# Fitting a minibinder to an acyl carrier protein

A serine between an aspartate and a leucine marks this site on the acyl carrier protein from Myxococcia. Beside it lies a hydrophobic patch with a largely acidic rim.

Target sequence: MGSQGPDIDRTAFTEPISTERGTAMIARDELLNTFRRIASEVAEKEIPLPTETTPISDLGIDSLGMLEIVGSMEREFQIQIPDDQLVGISTVAQLVDLVQKRTDKVA

Starting minibinder: MSKKGKPSKRAIKRYKRLKRRPPELRRRIVRRMRFFIKMKEKEGKGNPFFDKYIPEFKEVIELLESD

In silico complex, binder last:
């Protein structure tokens, strides 16, 4: 009977139709919006809509904040990203690619 | 230069935020902080974005371990 704090954003899972590539479970725009929402919470400020080539450092996010963003996205989408795949990430596109790849494992 | 006696204000702020996170998320973040410390110090192949915050990573880990 108890309601807890904010739940996982279930609407992110129910919206996408895999019309764009037939393999993606979640639309890339939805992943970008989720990134922006979580990043705003972590940075405690509004994050502008990023282009995909935007370096994450240009968003005013420190590296500890980035680790929190990654972990929060993993929890929200029920995925796990290996640590070594984070070594080369410096842009929003690279992070979103990793998340999308992990969410598409059912297909 | 920095000693274990007084962690930075940034480390304390981040430590307090991590304590409010679910334990599984906190453990995963800590493991990643250690991974990036290892990559820079043992492999010499860090990521410039993470490398400059390694001293802060170490302070946060110490705070969590000393609690």
């Amino acid at each position: 009977m108890g309601s807890q704090g904010p739940d996982i954003d279930r609407t992110a899972f129910t919206e996408p139709i895999s019309t764009e590539r037939g393999t993606a479970m979640i639309a890339r725009d939805e992943l970008l919006n989720t990134f922006r929402r979580i990043a705003s919470e972590v940075a405690e400020k509004e994050i502008p809509l990023p282009t995909e080539t935007t370096p994450i450092s240009d968003l005013g996010i420190d590296s500890l904040g980035m680790l929190e963003i990654v972990g929060s996205m993993e929890r929200e989408f029920q995925i796990q990203i290996p640590d070594d795949q984070l070594v080369g990430i410096s842009t929003v596109a690279q992070l979103v690619d990793l998340v999308q790849k992990r969410t598409d494992k059912v297909a | 230069m920095s000693k274990k006696g007084k962690p930075s204000k940034r480390a304390i702020k981040r430590y307090k935020r991590l304590k409010r996170r679910p334990p599984e998320l906190r453990r995963r973040i800590v493991r990643r902080m250690r991974f990036f410390i290892k990559m820079k110090e043992k492999e010499g192949k860090g990521n410039p974005f993470f490398d400059k915050y390694i001293p802060e990573f170490k302070e946060v880990i110490e705070l969590l371990e000393s609690d």

Every structure and outcome here comes from computation, with nothing measured at the bench. Each design mutates the working design, the best binder so far, and is compared with it.

## Binder helix 2 and the acidic rim

Q: Would we regret ordering R31Y?

A: Not really; predicted binding is about the same. Binder Arg31 trades its salt bridge to target Asp83 for tyrosine packing on that residue, which may compensate. We keep the starting design.

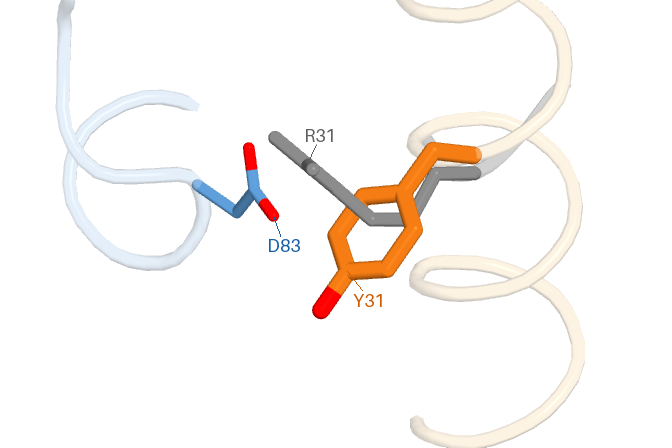
R31Y beside target Asp83, with the old side chain gray, the new one orange and target residues blue. In every panel, a dashed line is a polar contact in that particular model; the text follows the consensus of the predictions, so the two can differ.

Q: Are I29R and N47M together a help, a hindrance or neither?

A: A predicted hindrance. Binder Ile29 packs against target Leu67 and Glu68, while arginine keeps only Glu68. In the binder's loop, Met47 rests on target Val87 but loses asparagine's hydrogen bond to that residue's backbone. Either loss could matter, and neither mutation stays.

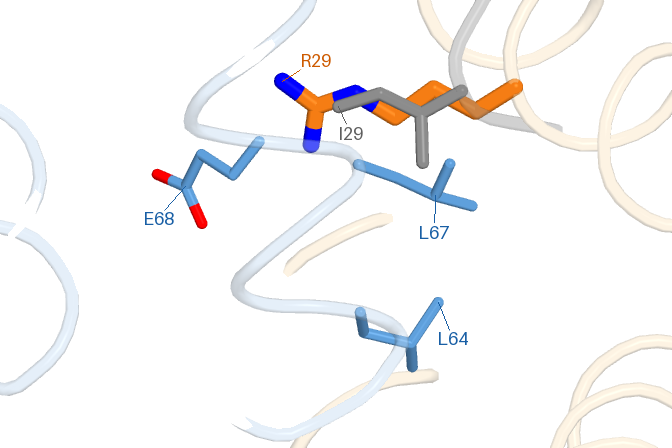
I29R near target Leu64, Leu67 and Glu68.

Q: Should we expect L25Q with R32E to boost binding?

A: No, expect a decline. Binder Arg32 forms salt bridges with target Glu74 and Asp83, whereas glutamate puts a negative charge beside both. Repulsion is plausible, though binder position 25 also exchanges packing on target Arg75 for a hydrogen bond to Ser72. We drop the pair.

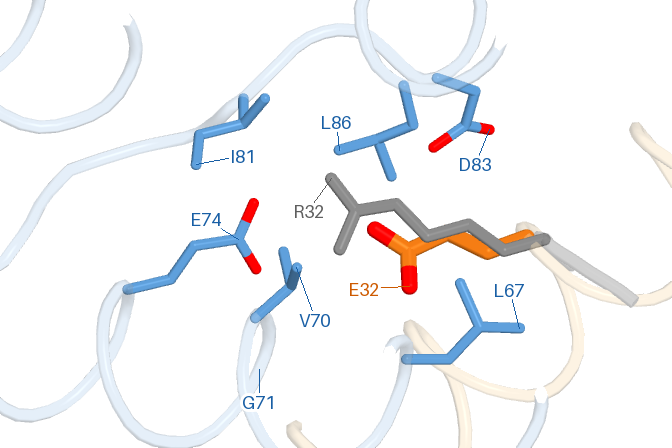
R32E among target Leu67, Glu74 and Asp83.

Q: What would you anticipate from I29K alone?

A: A large decline in predicted binding. Like arginine, lysine keeps target Glu68 and loses Leu67. A charged tip apparently suits this partly hydrophobic spot poorly, even with an acid nearby. The starting design stands.

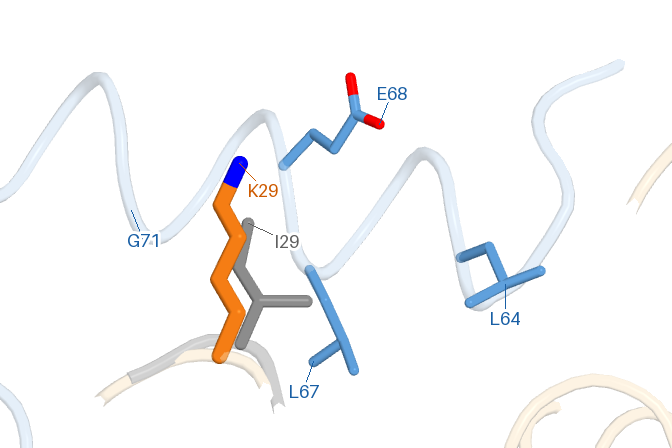
I29K beside target Leu67 and Glu68.

## Around target Asp62 and Ser63

Q: After R14F, does the binder hold more or less avidly?

A: More avidly, by prediction. In helix 1, binder Arg14 gives up salt bridges to target Asp62 and Glu68, and phenylalanine lies against Asp62 and Leu64. Binder Arg17 takes over the Asp62 bridge and, with binder Leu18, now touches target Leu64. Better burial of that leucine may explain the gain. R14F enters the working design.

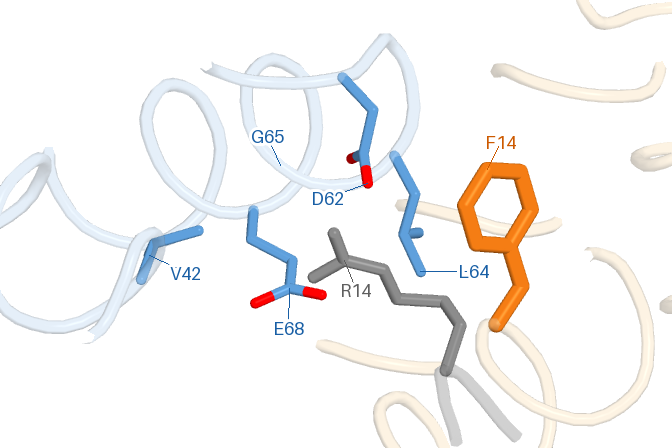
R14F among target Asp62, Leu64 and Glu68.

Q: Is Y53N an order we would regret?

A: Not really; modelled binding holds level. In helix 3, binder Tyr53 covers target Asp62 and Ser63. Asparagine leaves Asp62 but hydrogen-bonds to Ser63, perhaps an even trade. We keep tyrosine.

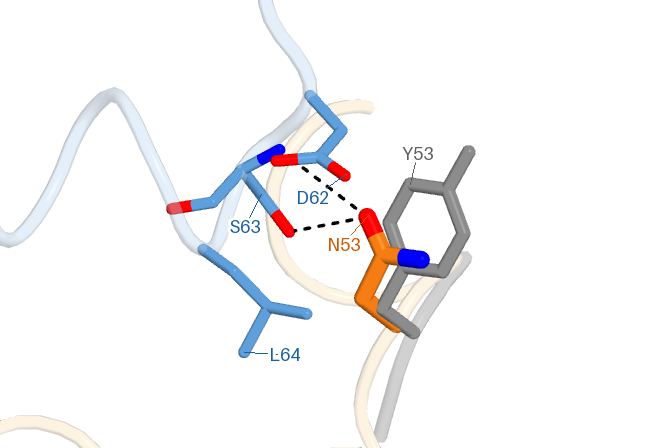
Y53N beside target Asp62, Ser63 and Leu64.

## Along the target helix bearing Leu67 and Glu68

Q: What is your verdict on R17K, L25V and Y53F: help, hindrance or neither?

A: A computed hindrance. Binder Lys17 still pairs with target Glu68 but lacks arginine's contacts with Asp62 and Leu64. Binder position 25 shifts from target Gly71 to Arg75, while binder Phe53 keeps tyrosine's partners. Lysine's narrower charged group may be at fault, but no mutation is isolated. None stays.

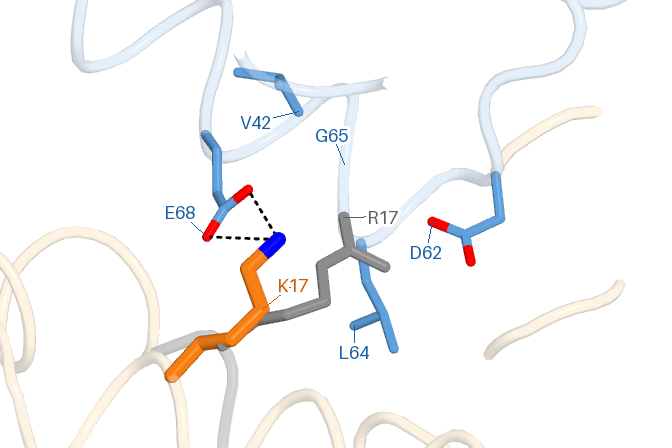
R17K near target Asp62, Leu64 and Glu68.

Q: Should I29F, R32L and F35L strengthen binding?

A: No, expect a steep decline. Binder Leu32 cannot make arginine's salt bridges or its hydrogen bond to the target Ile81 backbone. Binder Phe29 leaves target Glu68 for Ser63 and Leu64, and binder Leu35 loses target Asp83 and Asp84. The cost may be shared along helix 2, and we discard all three.

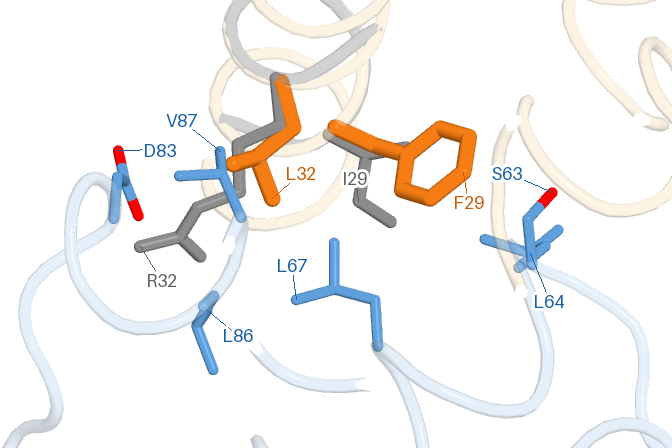
R32L and I29F near target Leu64, Leu67 and Asp83, with the old binder laid onto the new pose.

Q: If you try R17V with L25S, what do you anticipate?

A: A predicted decline. Binder Val17 still touches target Leu64 but forfeits both salt bridges. Binder Ser25 makes no lasting contact where leucine meets target Gly71. Both side chains seem to offer too little, so neither stays.

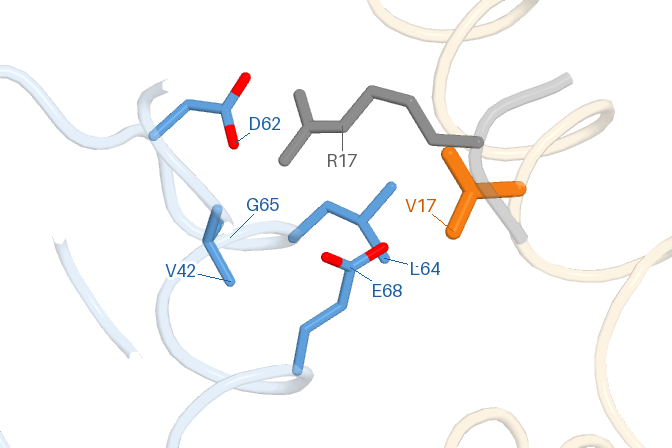
R17V near target Asp62, Leu64 and Glu68.

Q: After L25V, I29A and R32G, is binding more or less avid?

A: More avid, as modelled. Binder Val25 keeps target Gly71, but binder Ala29 and Gly32 only graze the target, and the salt bridges from position 32 vanish. These local contacts do not explain the gain. Smaller side chains may let helix 2 settle differently: binder Arg21 now pairs with target Glu41, and binder Glu24 with target Arg75. All three mutations join the working design.

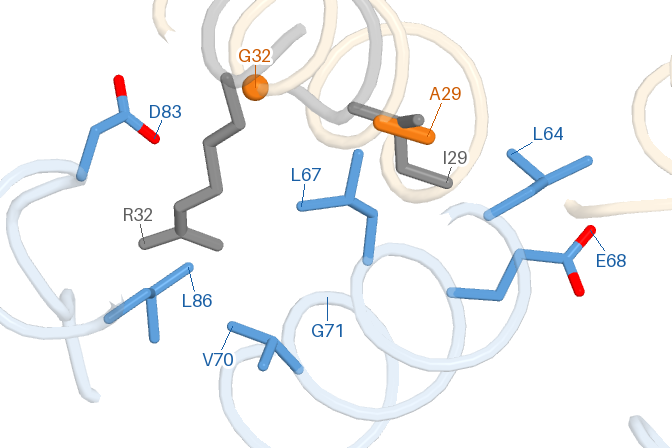
R32G and I29A facing target Leu64, Leu67 and Asp83.

## The hydrophobic patch near target Met66

Q: Would we regret ordering V25R, G32F and F50W?

A: Probably; predicted binding is far weaker. Binder Phe32 and Trp50 both reach target Leu86 and Val87, and binder Arg25 adds a hydrogen bond to the target Glu68 backbone. Yet binder Leu18 loses its packing, and the bridge to target Glu41 breaks. Added bulk may improve local contact at the expense of the overall fit. We keep none.

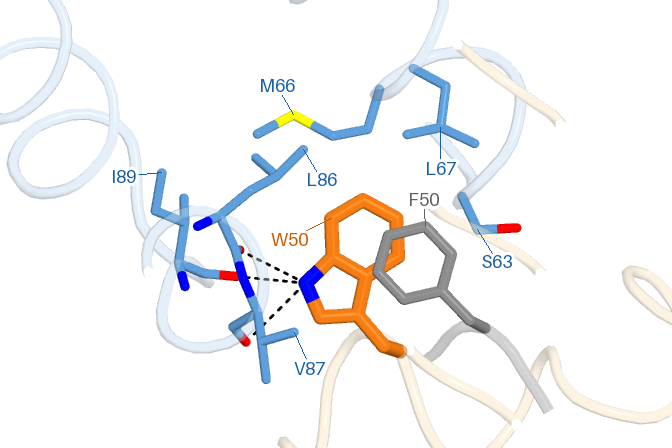
F50W among target Met66, Leu67, Leu86 and Val87.

Q: Do M33F and F49K help, hinder or do neither?

A: They hinder, by prediction. Binder Phe33 presses against target Leu64 and Leu67, which methionine only brushes. Binder Lys49 gains backbone-mediated hydrogen bonds but loses the ring's packing on target Ser57, Asp62, Ser63 and Met66. That loss may outweigh the gains, and the pair is dropped.

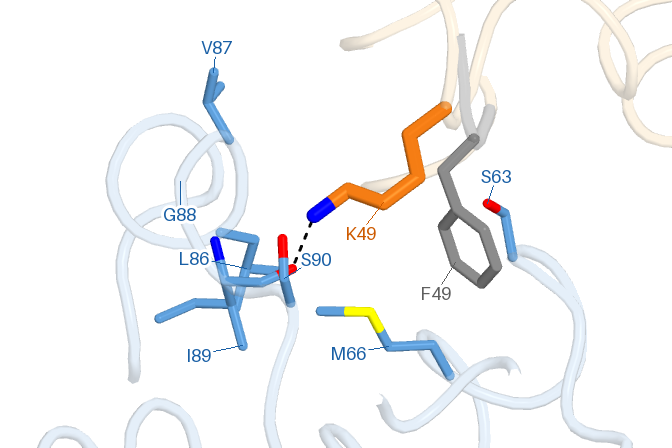
F49K near target Ser63, Met66 and Ile89.

## From target Val42 across to Glu74

Q: Should we expect a boost from F14Y with R28N?

A: Yes, a boost is predicted. Binder Tyr14 retains the ring contacts, reaches target Val42, and hydrogen-bonds to target Asp62 and the Gly65 backbone. Binder Asn28 gives up salt bridges to target Glu74 and Asp83 but bonds to the Gly71 backbone. Well-placed hydrogen bonds may be worth more here than charge pairs, though we cannot divide the credit. Both enter the working design.

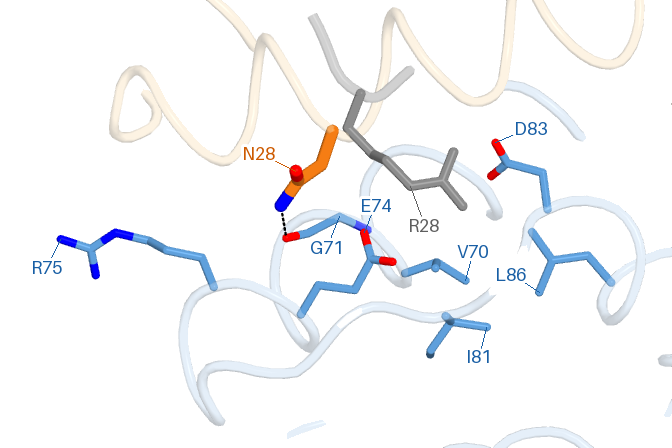
R28N beside target Gly71, Glu74 and Asp83.

Q: What outcome do you anticipate for L18Q with F57Y?

A: A decline in computed binding. Binder Gln18 still meets target Glu68, and binder Tyr57 turns packing on target Ser63 into a hydrogen bond. However, binder Tyr14 loses target Val42 and its bond to Gly65. The added polarity may unsettle neighbouring contacts. Neither mutation stays.

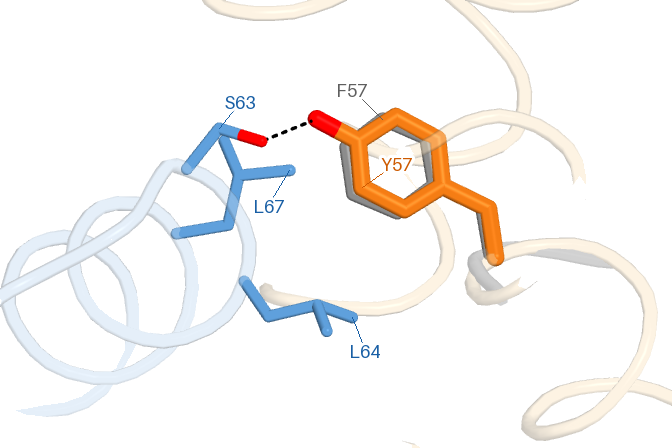
F57Y beside target Ser63, Leu64 and Leu67.

Q: With R17I and R31H, does the binder hold more or less avidly?

A: Far less avidly, in the prediction. Binder position 17 loses its salt bridge to target Glu68, and position 31 those to target Glu74 and Asp83. Binder Asn28 also loses its contacts. Removing charge pairs from two helices probably loosens both, and we discard the pair.

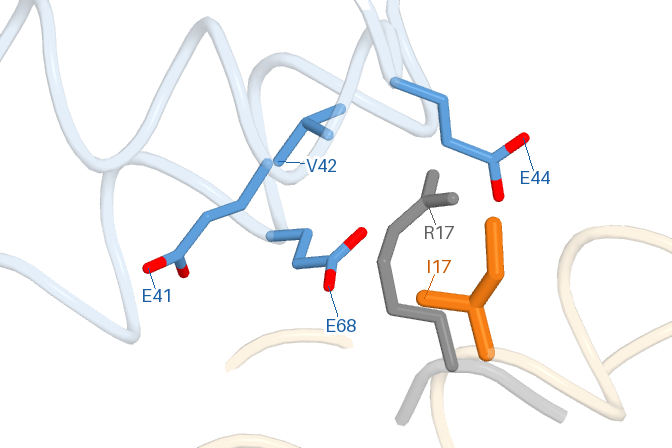
R17I near target Glu41, Val42 and Glu68.

Q: Would we regret ordering R17I by itself?

A: Probably; predicted binding falls, though less steeply. Isoleucine touches target Glu68 without pairing with its charge, and misses target Val42. The comparison suggests that R31H adds a cost of its own in this setting, although the starting design tolerates R31Y. We keep binder Arg17.

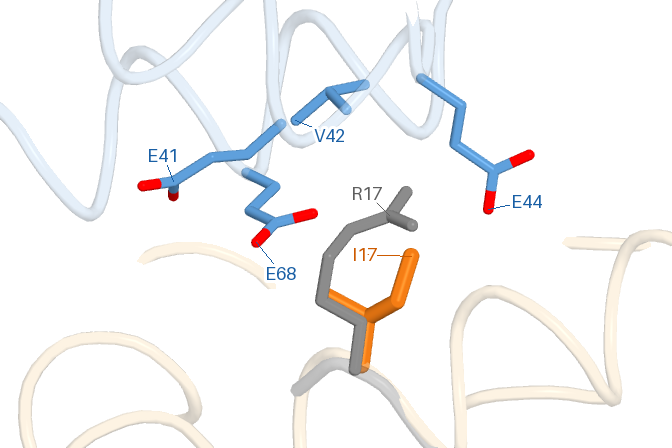
R17I with target Val42, Glu44 and Glu68.

## The whole interface

The best design carries R14Y, L25V, R28N, I29A and R32G. It is predicted to bind far better than the start, with a confidently modelled interface.

Final sequence: MSKKGKPSKRAIKYYKRLKRRPPEVRRNAVRGMRFFIKMKEKEGKGNPFFDKYIPEFKEVIELLESD

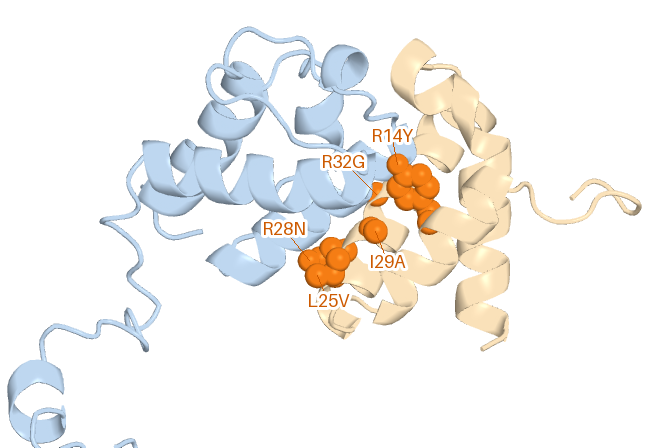
The final complex, with the target pale blue, the binder pale orange and side chains that differ from the start as orange spheres.

The predictions favor an aromatic ring at binder position 14, against target Asp62 and Leu64, and arginine at binder position 17 to pair with target Glu68. On binder helix 2, they favor compact residues at 25, 29 and 32 as a set, with Arg31 facing the acidic rim. Binder Asn28 does well alongside Tyr14. Binder Phe36, Phe49, Phe50 and Phe57 cover the hydrophobic patch and target Ser63, although none is tested alone.

The predictions argue against positive charge at binder position 29 and against replacing Arg17. With less certainty, because the mutations come in groups, they also disfavor an acid at 32, lysine at 49, and renewed bulk where helix 2 faces the target.